Designing a nanobody against a Hyphomicrobiales cupin

The target is a cupin from Hyphomicrobiales, possibly one domain of a larger protein.

Target sequence: MIDFLTFAHLADIDLGELSPKPTSFEGDQREAARDLWASEDGRVEIGVWECTPGRFTASRDNNSEICHIVSGRVSLHGADGRVQEVGPGELLVLPLGWKGEWTIHEHTRKLYVLHHKG

The site spans a loop around target Pro20, a strand containing Ala33 to Trp37, and neighboring strands and loops bearing Glu45, Arg60, Asn62 and His116. The binder is a nanobody that reaches this surface mainly through its three complementarity-determining regions (CDRs).

Starting binder sequence: QVQLQESGGGSVQPGGSLTLSCAASGYTISRHNFGWFRQAPGKENEGVAAIRSYNGRTTYADSVKGRFTISRDNAKDTVYLRMNSLKPEDTAIYYCASSIGLSLFGPSDAYWGQGTQVTVSS

Structure prediction before any mutation:
């Protein structure tokens, strides 16, 4: 049956054990995430992620990402030197091919939507 | 510290079978997406099979559908790739990868294993 889906309590659902962030370069950051949904072809994923304070590098070599900050406070550092703070209730888009850094100012939780290329 | 270690590679004749293992340490695999990727000499890295944490759903490259099976054993923190009906074109270094947003088109910001060689030749 084809029907709609809902996901409650994004701010406090259990994301499991925090693990080291592979690309962290400041603050020994840890992250956790939980997939909520994926499209049948696997090209779209929705989940929730959290990360401890610090800085890490990130790239969108194979996907684009839409992020809604649920709690916390972050800054995005672009390749051109632009810096933009993003906080609760705000939306952030990382298009396919983007590379840069994140600063996590306080423990942050985001809803993410990934759209994989191909 | 997080590590992924592949094993089970080797040489087989066409039509043979191998099972690769990817042992994870430093985190629990039940909440992570995993994939097998391969790189043949002179070729780009390509996705072979992936398994999702969300619902255990598997996806496969068209070239391996019906021949390869990805699975996981959460109690042993191990992901497997069972390869049947192997062909010379399956010759490659096979890598296990884990990330939050992993698909056959590649992970972003992933942990990678060191690789295990699979050679299919008569």
């Amino acid at each position: 049956m084809i029907d709609f889906l809902t996901f409650a309590h994004l701010a406090d659902i259990d994301l499991g054990e925090l693990s080291p962030k592979p690309t962290s370069f400041e603050g020994d950051q840890r992250e956790a995430a939980r997939d909520l949904w994926a499209s049948e072809d696997g090209r779209v994923e929705i989940g929730v992620w959290e990360c401890t304070p610090g800085r890490f590098t990130a790239s969108r070599d194979n996907n684009s990402e839409i992020c809604h900050i649920v709690s916390g406070r972050v800054s995005l550092h672009g390749a051109d030197g632009r810096v933009q703070e993003v906080g609760p209730g705000e939306l952030l888009v990382l298009p396919l091919g983007w590379k840069g850094e994140w600063t996590i100012h306080e423990h942050t939780r985001k809803l993410y939507v990934l759209h994989h290329k191909g | 510290q997080v590590q992924l270690q592949e094993s089970g590679g080797g040489s087989v004749q066409p039509g043979g079978s191998l099972t690769l293992s990817c042992a994870a340490s430093g985190y629990t695999i039940s909440r992570h997406n995993f994939g097998w990727f391969r790189q043949a000499p002179g070729k780009e890295n390509e996705g072979v099979a992936a398994i999702r944490s969300y619902n255990g759903r598997t996806t496969y490259a068209d070239s391996v559908k019906g021949r390869f099976t990805i699975s996981r054993d959460n109690a042993k923190d191990t992901v497997y790739l069972r390869m049947n009906s192997l062909k010379p074109e399956d010759t490659a270094i096979y890598y296990c990868a884990s990330s939050i947003g992993l698909s056959l088109f590649g992970p972003s910001d992933a942990y990678w294993g060191q690789g295990t060689q699979v050679t299919v030749s008569s």

Residues are numbered sequentially along each chain, without an antibody numbering scheme. All structures and binding outcomes here are computed, and none is measured. Each variant is made from, and compared with, the best design so far, called the reference. Replacements are always in the binder.

1. The binder bearing Arg57Glu in CDR2 and Gly101Ser and Leu102Asn in CDR3 is predicted to engage the target less tightly than the reference does. Binder Arg57 originally hydrogen-bonds to the backbone of target Ser39 and Glu40, while the other two positions only graze the surface. A glutamate might be repelled by target Glu40, but the variant has no reliable pose in which to check this.

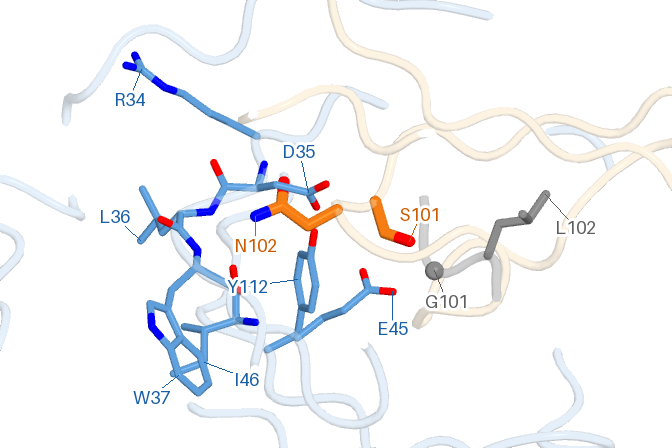
Leu102Asn and Gly101Ser, laid onto the earlier pose near target Asp35, Glu45 and Tyr112, with old side chains gray, new ones orange and target residues blue. In every panel, a dashed line is a polar contact in that particular model; the text goes by what most predictions agree on, which may be fewer bonds.

2. Arg31Lys in CDR1, Arg52Ser in CDR2 and Asp109Gln in CDR3 give what is predicted to be a far poorer binder. All three original residues form salt bridges: binder Arg31 with target Asp14, Arg52 with target Asp35 and Glu45, and Asp109 with target Arg60. The variant cannot be placed with confidence, and losing the charges at positions 52 and 109 is a plausible cause.

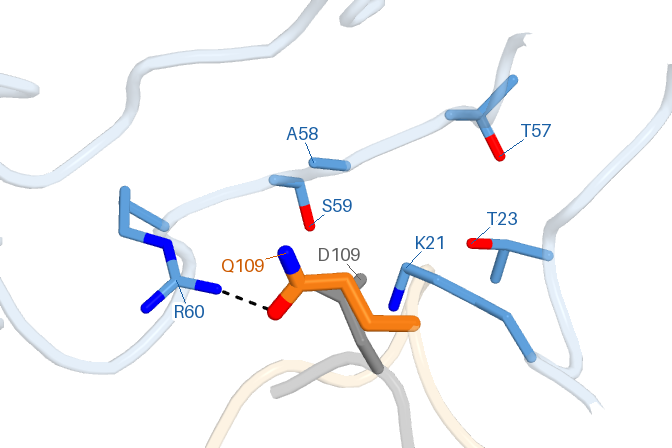
Asp109Gln beside target Lys21, Thr23 and Arg60.

3. With Asn33Thr in CDR1 and Gly106Ser in CDR3, the predicted affinity falls. In the reference, binder Asn33 hydrogen-bonds to target Asp35, and Gly106 lies lightly against target Asn62. Serine may restrict a backbone that needs glycine's flexibility, although the uncertain pose leaves either replacement open to suspicion.

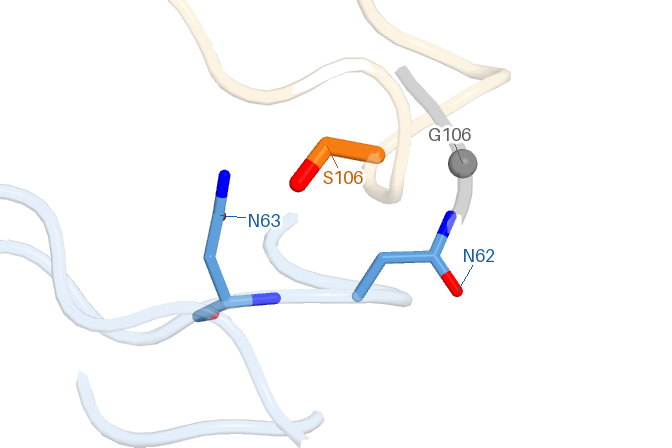
Gly106Ser, laid onto the earlier pose beside target Asn62 and Asn63.

4. When Tyr27Ala and Thr28Asn in CDR1 and Ile100Val in CDR3 are set against the reference, the predicted advantage goes to the reference. Binder Tyr27 and Thr28 only brush target Ser19 and Glu17, whereas Ile100 packs against target Ala33 and Tyr112. The smaller side chains at 27 and 100 may leave gaps, but no dependable pose emerges.

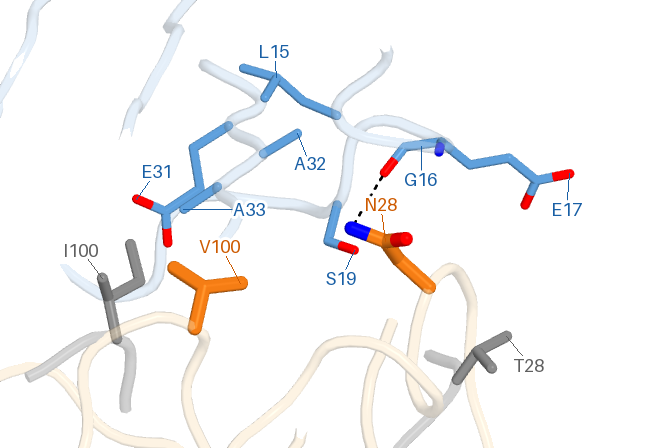
Ile100Val and Thr28Asn near target Glu17, Ser19 and Ala33.

5. The Ile100Trp and Ser103Leu variant roughly maintains its predicted affinity. The tryptophan keeps isoleucine's contacts and also reaches target Trp49 and Leu114. The leucine, also in CDR3, adds target Glu45 to an existing contact with target His116. There is evidently room for larger side chains, yet the extra packing brings no net benefit, and the reference is retained.

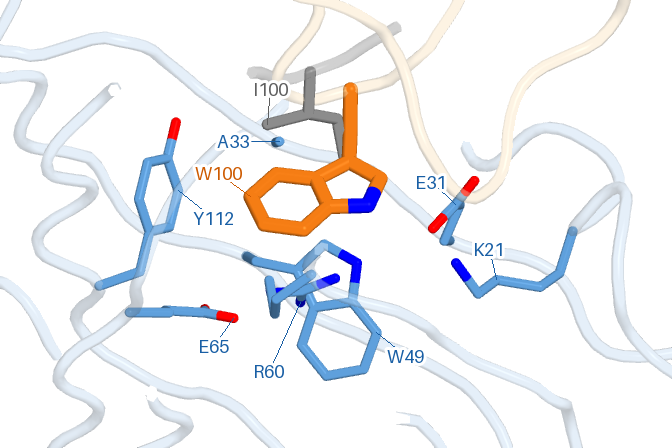
Ile100Trp among target Ala33, Trp49 and Tyr112.

6. The binder bearing Gly101Ala and Phe105Gly in CDR3 is expected to engage the target about as tightly as the reference does. Position 101 remains a glancing contact. Removing the ring at 105 gives up packing against target Arg43, Lys117 and Gly118, which suggests that a hydrophobic group contributes little on this polar patch. Neither replacement is kept.

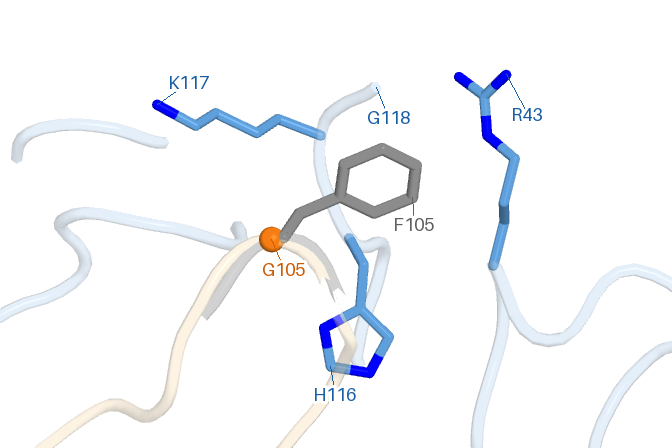
Phe105Gly near target Arg43, Lys117 and Gly118.

7. Arg31Asn and Asn33Trp in CDR1 yield a binder predicted to be on par with the reference. Asn31 gives up the salt bridge to target Asp14, escapes the like charge of target Arg34, and hydrogen-bonds to the backbone of target Glu17. Trp33 loses the hydrogen bond to target Asp35, which binder Tyr54 now engages. These exchanges may cancel, and the reference stands.

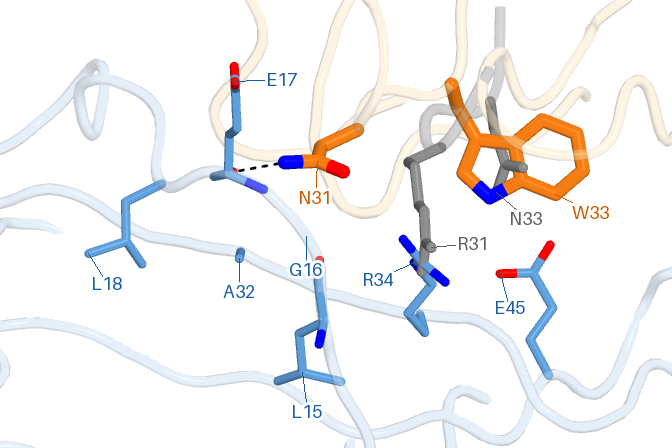
Arg31Asn and Asn33Trp near target Glu17, Arg34 and Glu45.

8. With Arg31Asn, Phe105Asn and Ser108Asp, the predicted affinity rises. In CDR3, binder Ser108 only skims the target, but Asp108 forms a salt bridge with target Arg60 and hydrogen-bonds to the backbone of target Asp61, Asn62 and Asn63. A carboxylate suits this cluster of donors, apparently enough to offset the nearby charge of target Asp61. Binder Asn105 adds a hydrogen bond to the backbone of target Lys117, while Asn31 makes only light contact. All three enter the new reference.

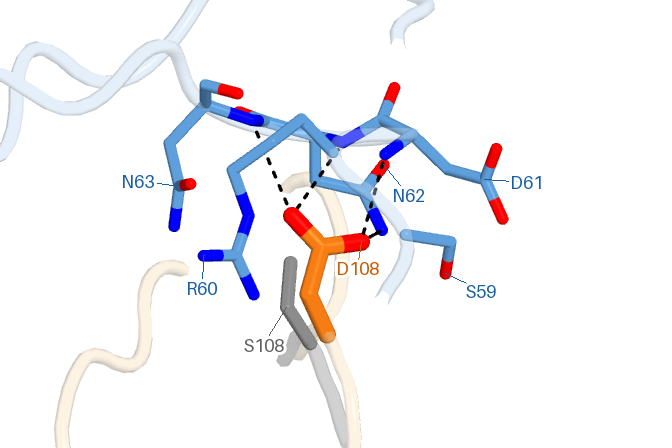
Ser108Asp against target Ser59, Arg60, Asp61, Asn62 and Asn63.

9. Comparing Asn33Asp, Tyr54Leu and Asp108Tyr with the reference gives the reference a large predicted advantage. Binder Asn33 and the CDR2 residue Tyr54 both contact target Asp35 beforehand, and no trustworthy pose is found afterward. The likeliest culprit is Tyr108, whose bulky, neutral ring cannot reproduce the carboxylate's network around target Arg60.

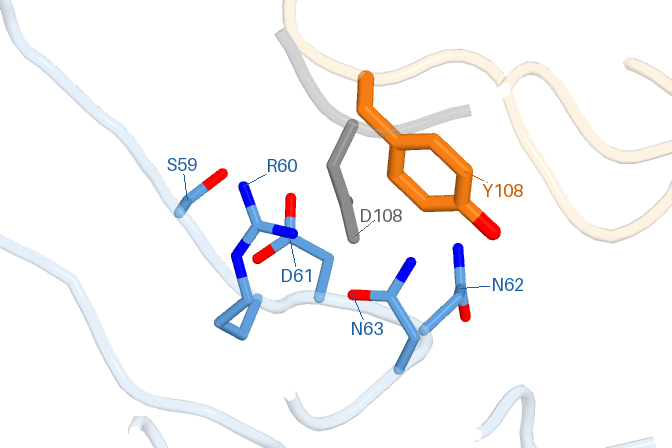
Asp108Tyr beside target Arg60, Asp61 and Asn62.

10. The Arg57Lys and Ile100Phe variant shows increased predicted affinity. Binder Lys57 preserves the hydrogen bond to the backbone of target Glu40. Phe100 gives up isoleucine's contact with target Tyr112 and lies across target Glu31, Ala32, Ala33 and Trp49, where small alanine side chains plausibly leave room for a flat ring. Binder Asn31 also gains a hydrogen bond to the backbone of target Ala33. This variant becomes the reference.

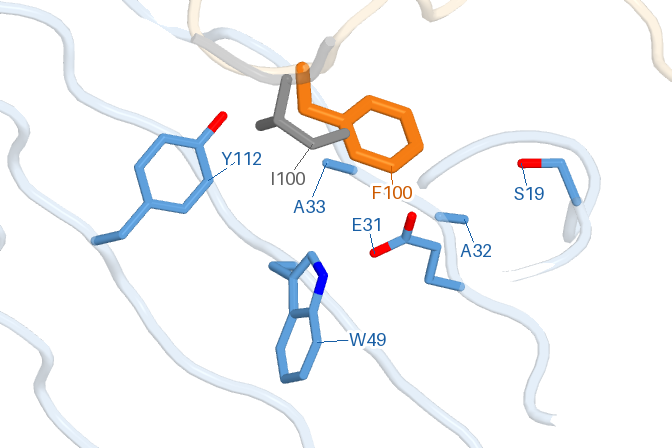
Ile100Phe near target Glu31, Ala32, Ala33 and Trp49.

11. The binder bearing Tyr54Lys, Phe100Tyr and Gly106Pro is predicted to engage the target far less tightly. Lys54 loses the packing along target Asp35, Leu36 and Trp37 and brings a positive charge close to target Arg34. Tyr100 retains only target Ala33, perhaps because its hydroxyl displaces the ring. Pro106 makes a backbone hydrogen bond to target Asn62, but binder Asn31 and Lys57 lose their bonds to the target backbone.

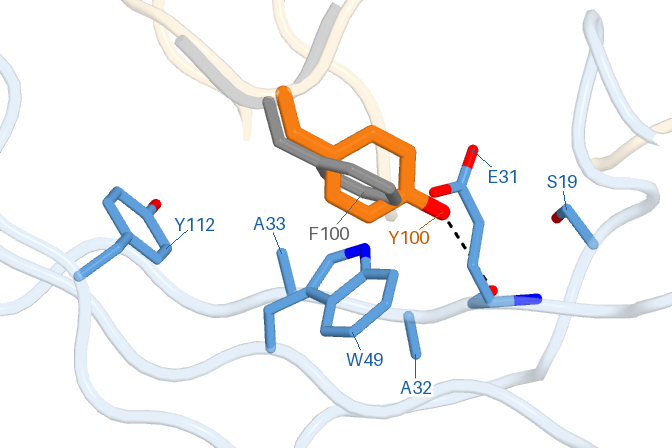
Phe100Tyr near target Glu31, Ala33 and Trp49.

12. Tyr54Leu, Gly101Ser and Ser103Thr make a binder predicted to be better than the reference. Leu54 covers the same target residues as tyrosine, Asp35 to Trp37, so nonpolar bulk seems sufficient there. Ser101 still touches lightly, Thr103 stays against target His116, and binder Asp109 gains a salt bridge with target Lys21. All three are carried forward. Leu54 and Ser101 appeared in the weaker variants 9 and 1, showing that a group's result need not apply to each member.

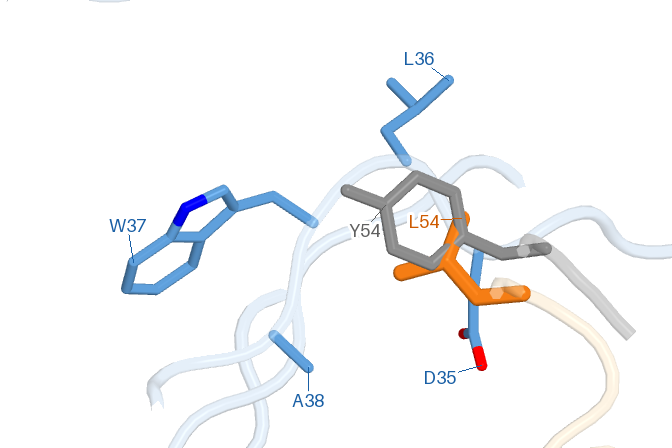
Tyr54Leu along target Asp35, Leu36, Trp37 and Ala38.

13. With Tyr27Thr, Thr28Val and Gly106Asp, the predicted affinity falls sharply. Val28 lacks the hydroxyl that now hydrogen-bonds to target Glu17. Thr27 remains peripheral, and binder Val2, in the framework, loses its packing against target Pro20. Asp106 makes new hydrogen bonds to target Asn63 and His116, but these do not rescue the variant.

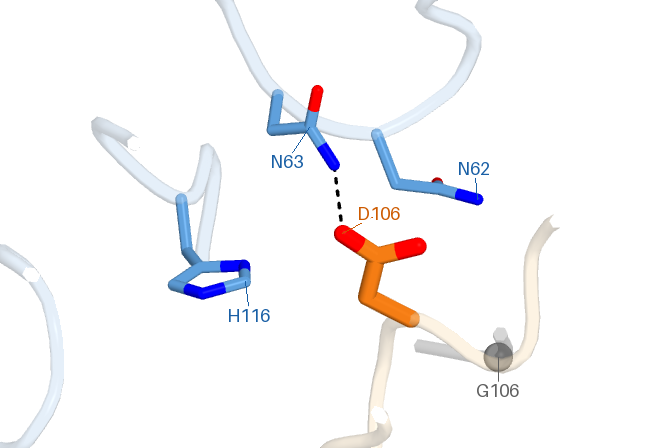
Gly106Asp among target Asn62, Asn63 and His116.

14. Between the reference and a variant with Asn31Trp, His32Ser and Ala110Leu, the predicted advantage lies heavily with the reference. Binder Asn31 bridges the backbone of target Leu15 and Ala33, an arrangement that a large indole is unlikely to reproduce. Binder His32 and Ala110 only graze target Ser19 and Pro22. The variant's pose is too uncertain to confirm a cause.

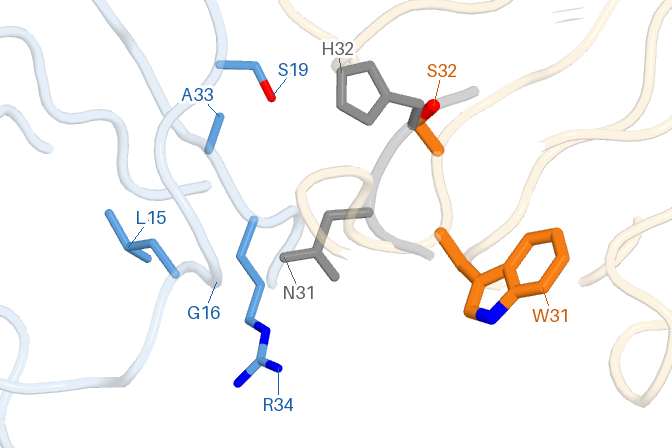
Asn31Trp and His32Ser near target Leu15, Ser19 and Ala33.

15. The Leu54Tyr, Phe100Pro and Ser101Gly variant has greatly decreased predicted affinity. Tyr54 still packs against target Leu36 and Trp37, and Gly101 touches lightly, as serine does. Both belong to earlier references, which directs suspicion to Pro100. It keeps target Ala33, loses target Glu31 and Ala32, and may distort CDR3, since binder Asp108 also loses its salt bridge with target Arg60.

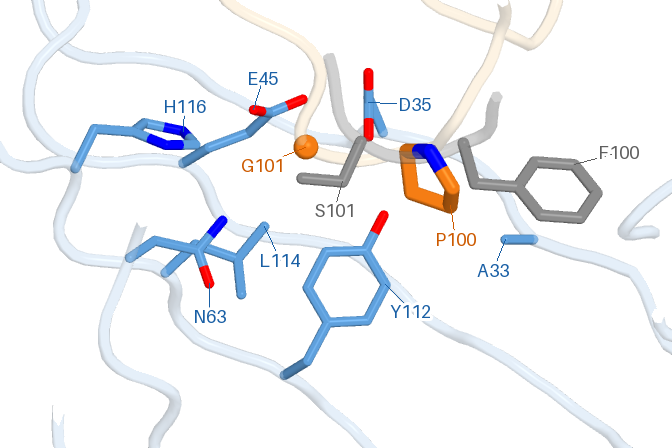
Phe100Pro and Ser101Gly near target Ala33, Glu45 and His116.

16. The binder bearing Tyr27Thr and Tyr111His is expected to engage the target much less tightly. His111, in CDR3, keeps tyrosine's contacts with target Pro20 and Pro22 but loses its hydrogen bond to target Ser19. As in variant 13, Thr27 is accompanied by loss of packing between binder Val2 and target Pro20. Binder Tyr27 may therefore support this edge of the interface despite its slight direct contact.

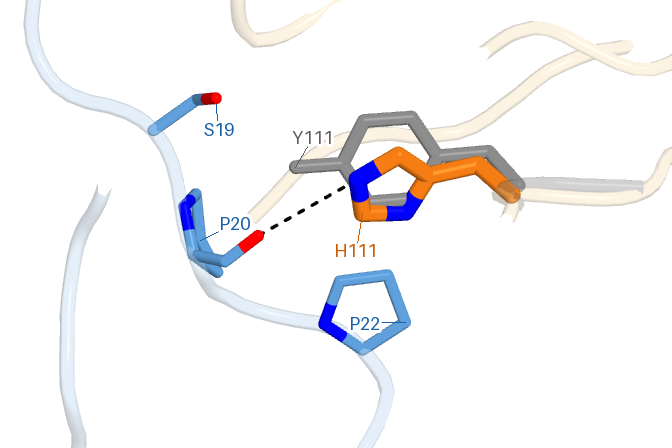
Tyr111His beside target Ser19, Pro20 and Pro22.

17. Lys57Arg, Phe100Leu and Thr103Ser produce what is computed to be a far poorer binder. Arg57 misses the backbone hydrogen bond to target Glu40, while Ser103 stays against target His116. Leu100 keeps target Glu31 and Ala33 but loses Ala32, and binder Asn31 no longer bonds to the backbone of target Ala33. Leucine may fit this surface less well than a flat ring does.

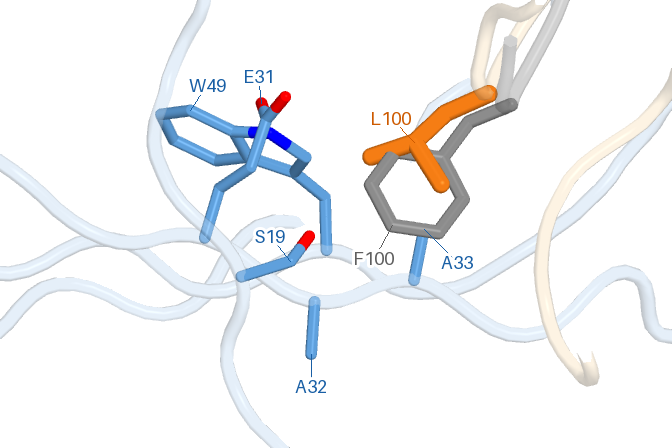
Phe100Leu near target Glu31, Ala32 and Ala33.

18. With Tyr27Phe, Arg52Tyr and Phe100Leu, the predicted affinity drops steeply. Phe27 only brushes target Ser19 and Pro20, and Leu100 again loses target Ala32. Tyr52 forfeits arginine's salt bridges with target Asp35 and Glu45, probably leaving that acidic patch poorly compensated. Because Leu100 is also present, the cost of the lost charge cannot be separated out.

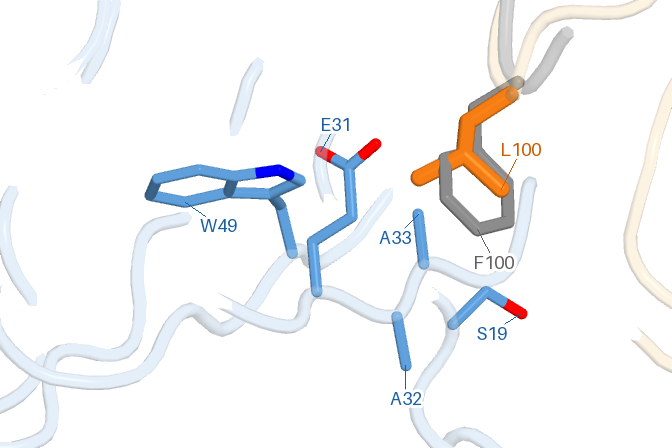
Phe100Leu near target Ala32, Ala33 and Trp49.

19. When Ser30Glu and Asn33Asp in CDR1 are compared with the reference, the predicted advantage goes to the variant. Position 30 makes no lasting target contact before or after, and Asp33 turns a faint contact into a like-charge approach to target Asp35 and Glu45. These contacts do not explain the gain. Elsewhere, binder Asn31 gains packing against target Arg34, Leu54 reaches target Ala38, and Ser101 hydrogen-bonds to target His116, so the benefit may be indirect. Both replacements are kept.

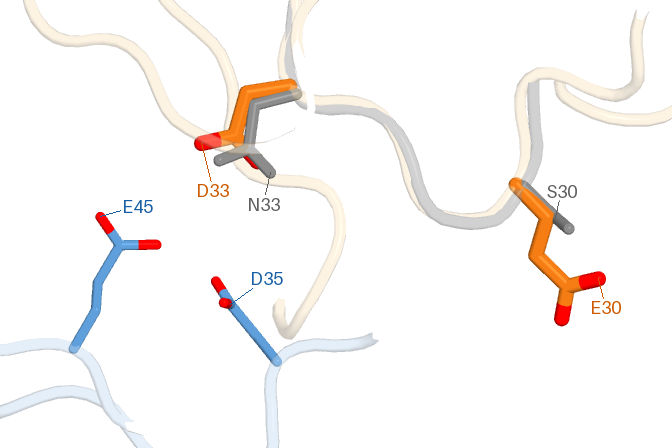
Asn33Asp and Ser30Glu, with target Asp35 and Glu45.

Variant 19 is the best design overall, with a confidently modelled interface and far better predicted binding than the start. It combines Ser30Glu, Arg31Asn, Asn33Asp, Tyr54Leu, Arg57Lys, Ile100Phe, Gly101Ser, Ser103Thr, Phe105Asn and Ser108Asp.

Final binder sequence: QVQLQESGGGSVQPGGSLTLSCAASGYTIENHDFGWFRQAPGKENEGVAAIRSLNGKTTYADSVKGRFTISRDNAKDTVYLRMNSLKPEDTAIYYCASSFSLTLNGPDDAYWGQGTQVTVSS

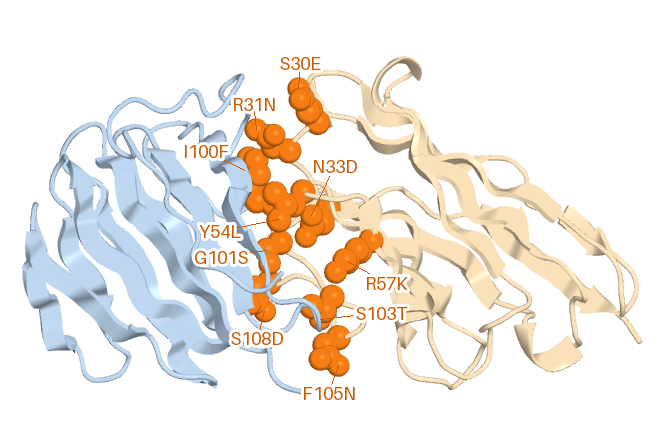
The final complex, with the target pale blue, the binder pale orange and side chains that differ from the start as orange spheres.

Because the replacements come in groups, the preferences of this target are inferred. The predictions favor a binder with aspartate at 108 to meet target Arg60 and the adjoining loop, and arginine at 52 to meet target Glu45. They favor phenylalanine at 100 over target Glu31 to Ala33, and leucine at 54 along target Asp35 to Ala38. Compact polar side chains suit the surrounding binder positions: Asn31 for the target backbone, Thr28 for target Glu17, Ser101 and Thr103 for target His116, and Asn105 for target Asn62 and Lys117. Binder Asp109 and Tyr111 hold the target loop from Ser19 to Pro22. Acidic residues at binder positions 30 and 33 are favored together in the final setting, for reasons that remain unclear.

The predictions argue against removing the binder's charges at 52 or 108, placing lysine at 54 or tryptophan at 31, or exchanging Phe100 for leucine, proline or tyrosine. Binder Tyr27 and Gly106 are also best left alone, since every variant that alters either is predicted to bind less well.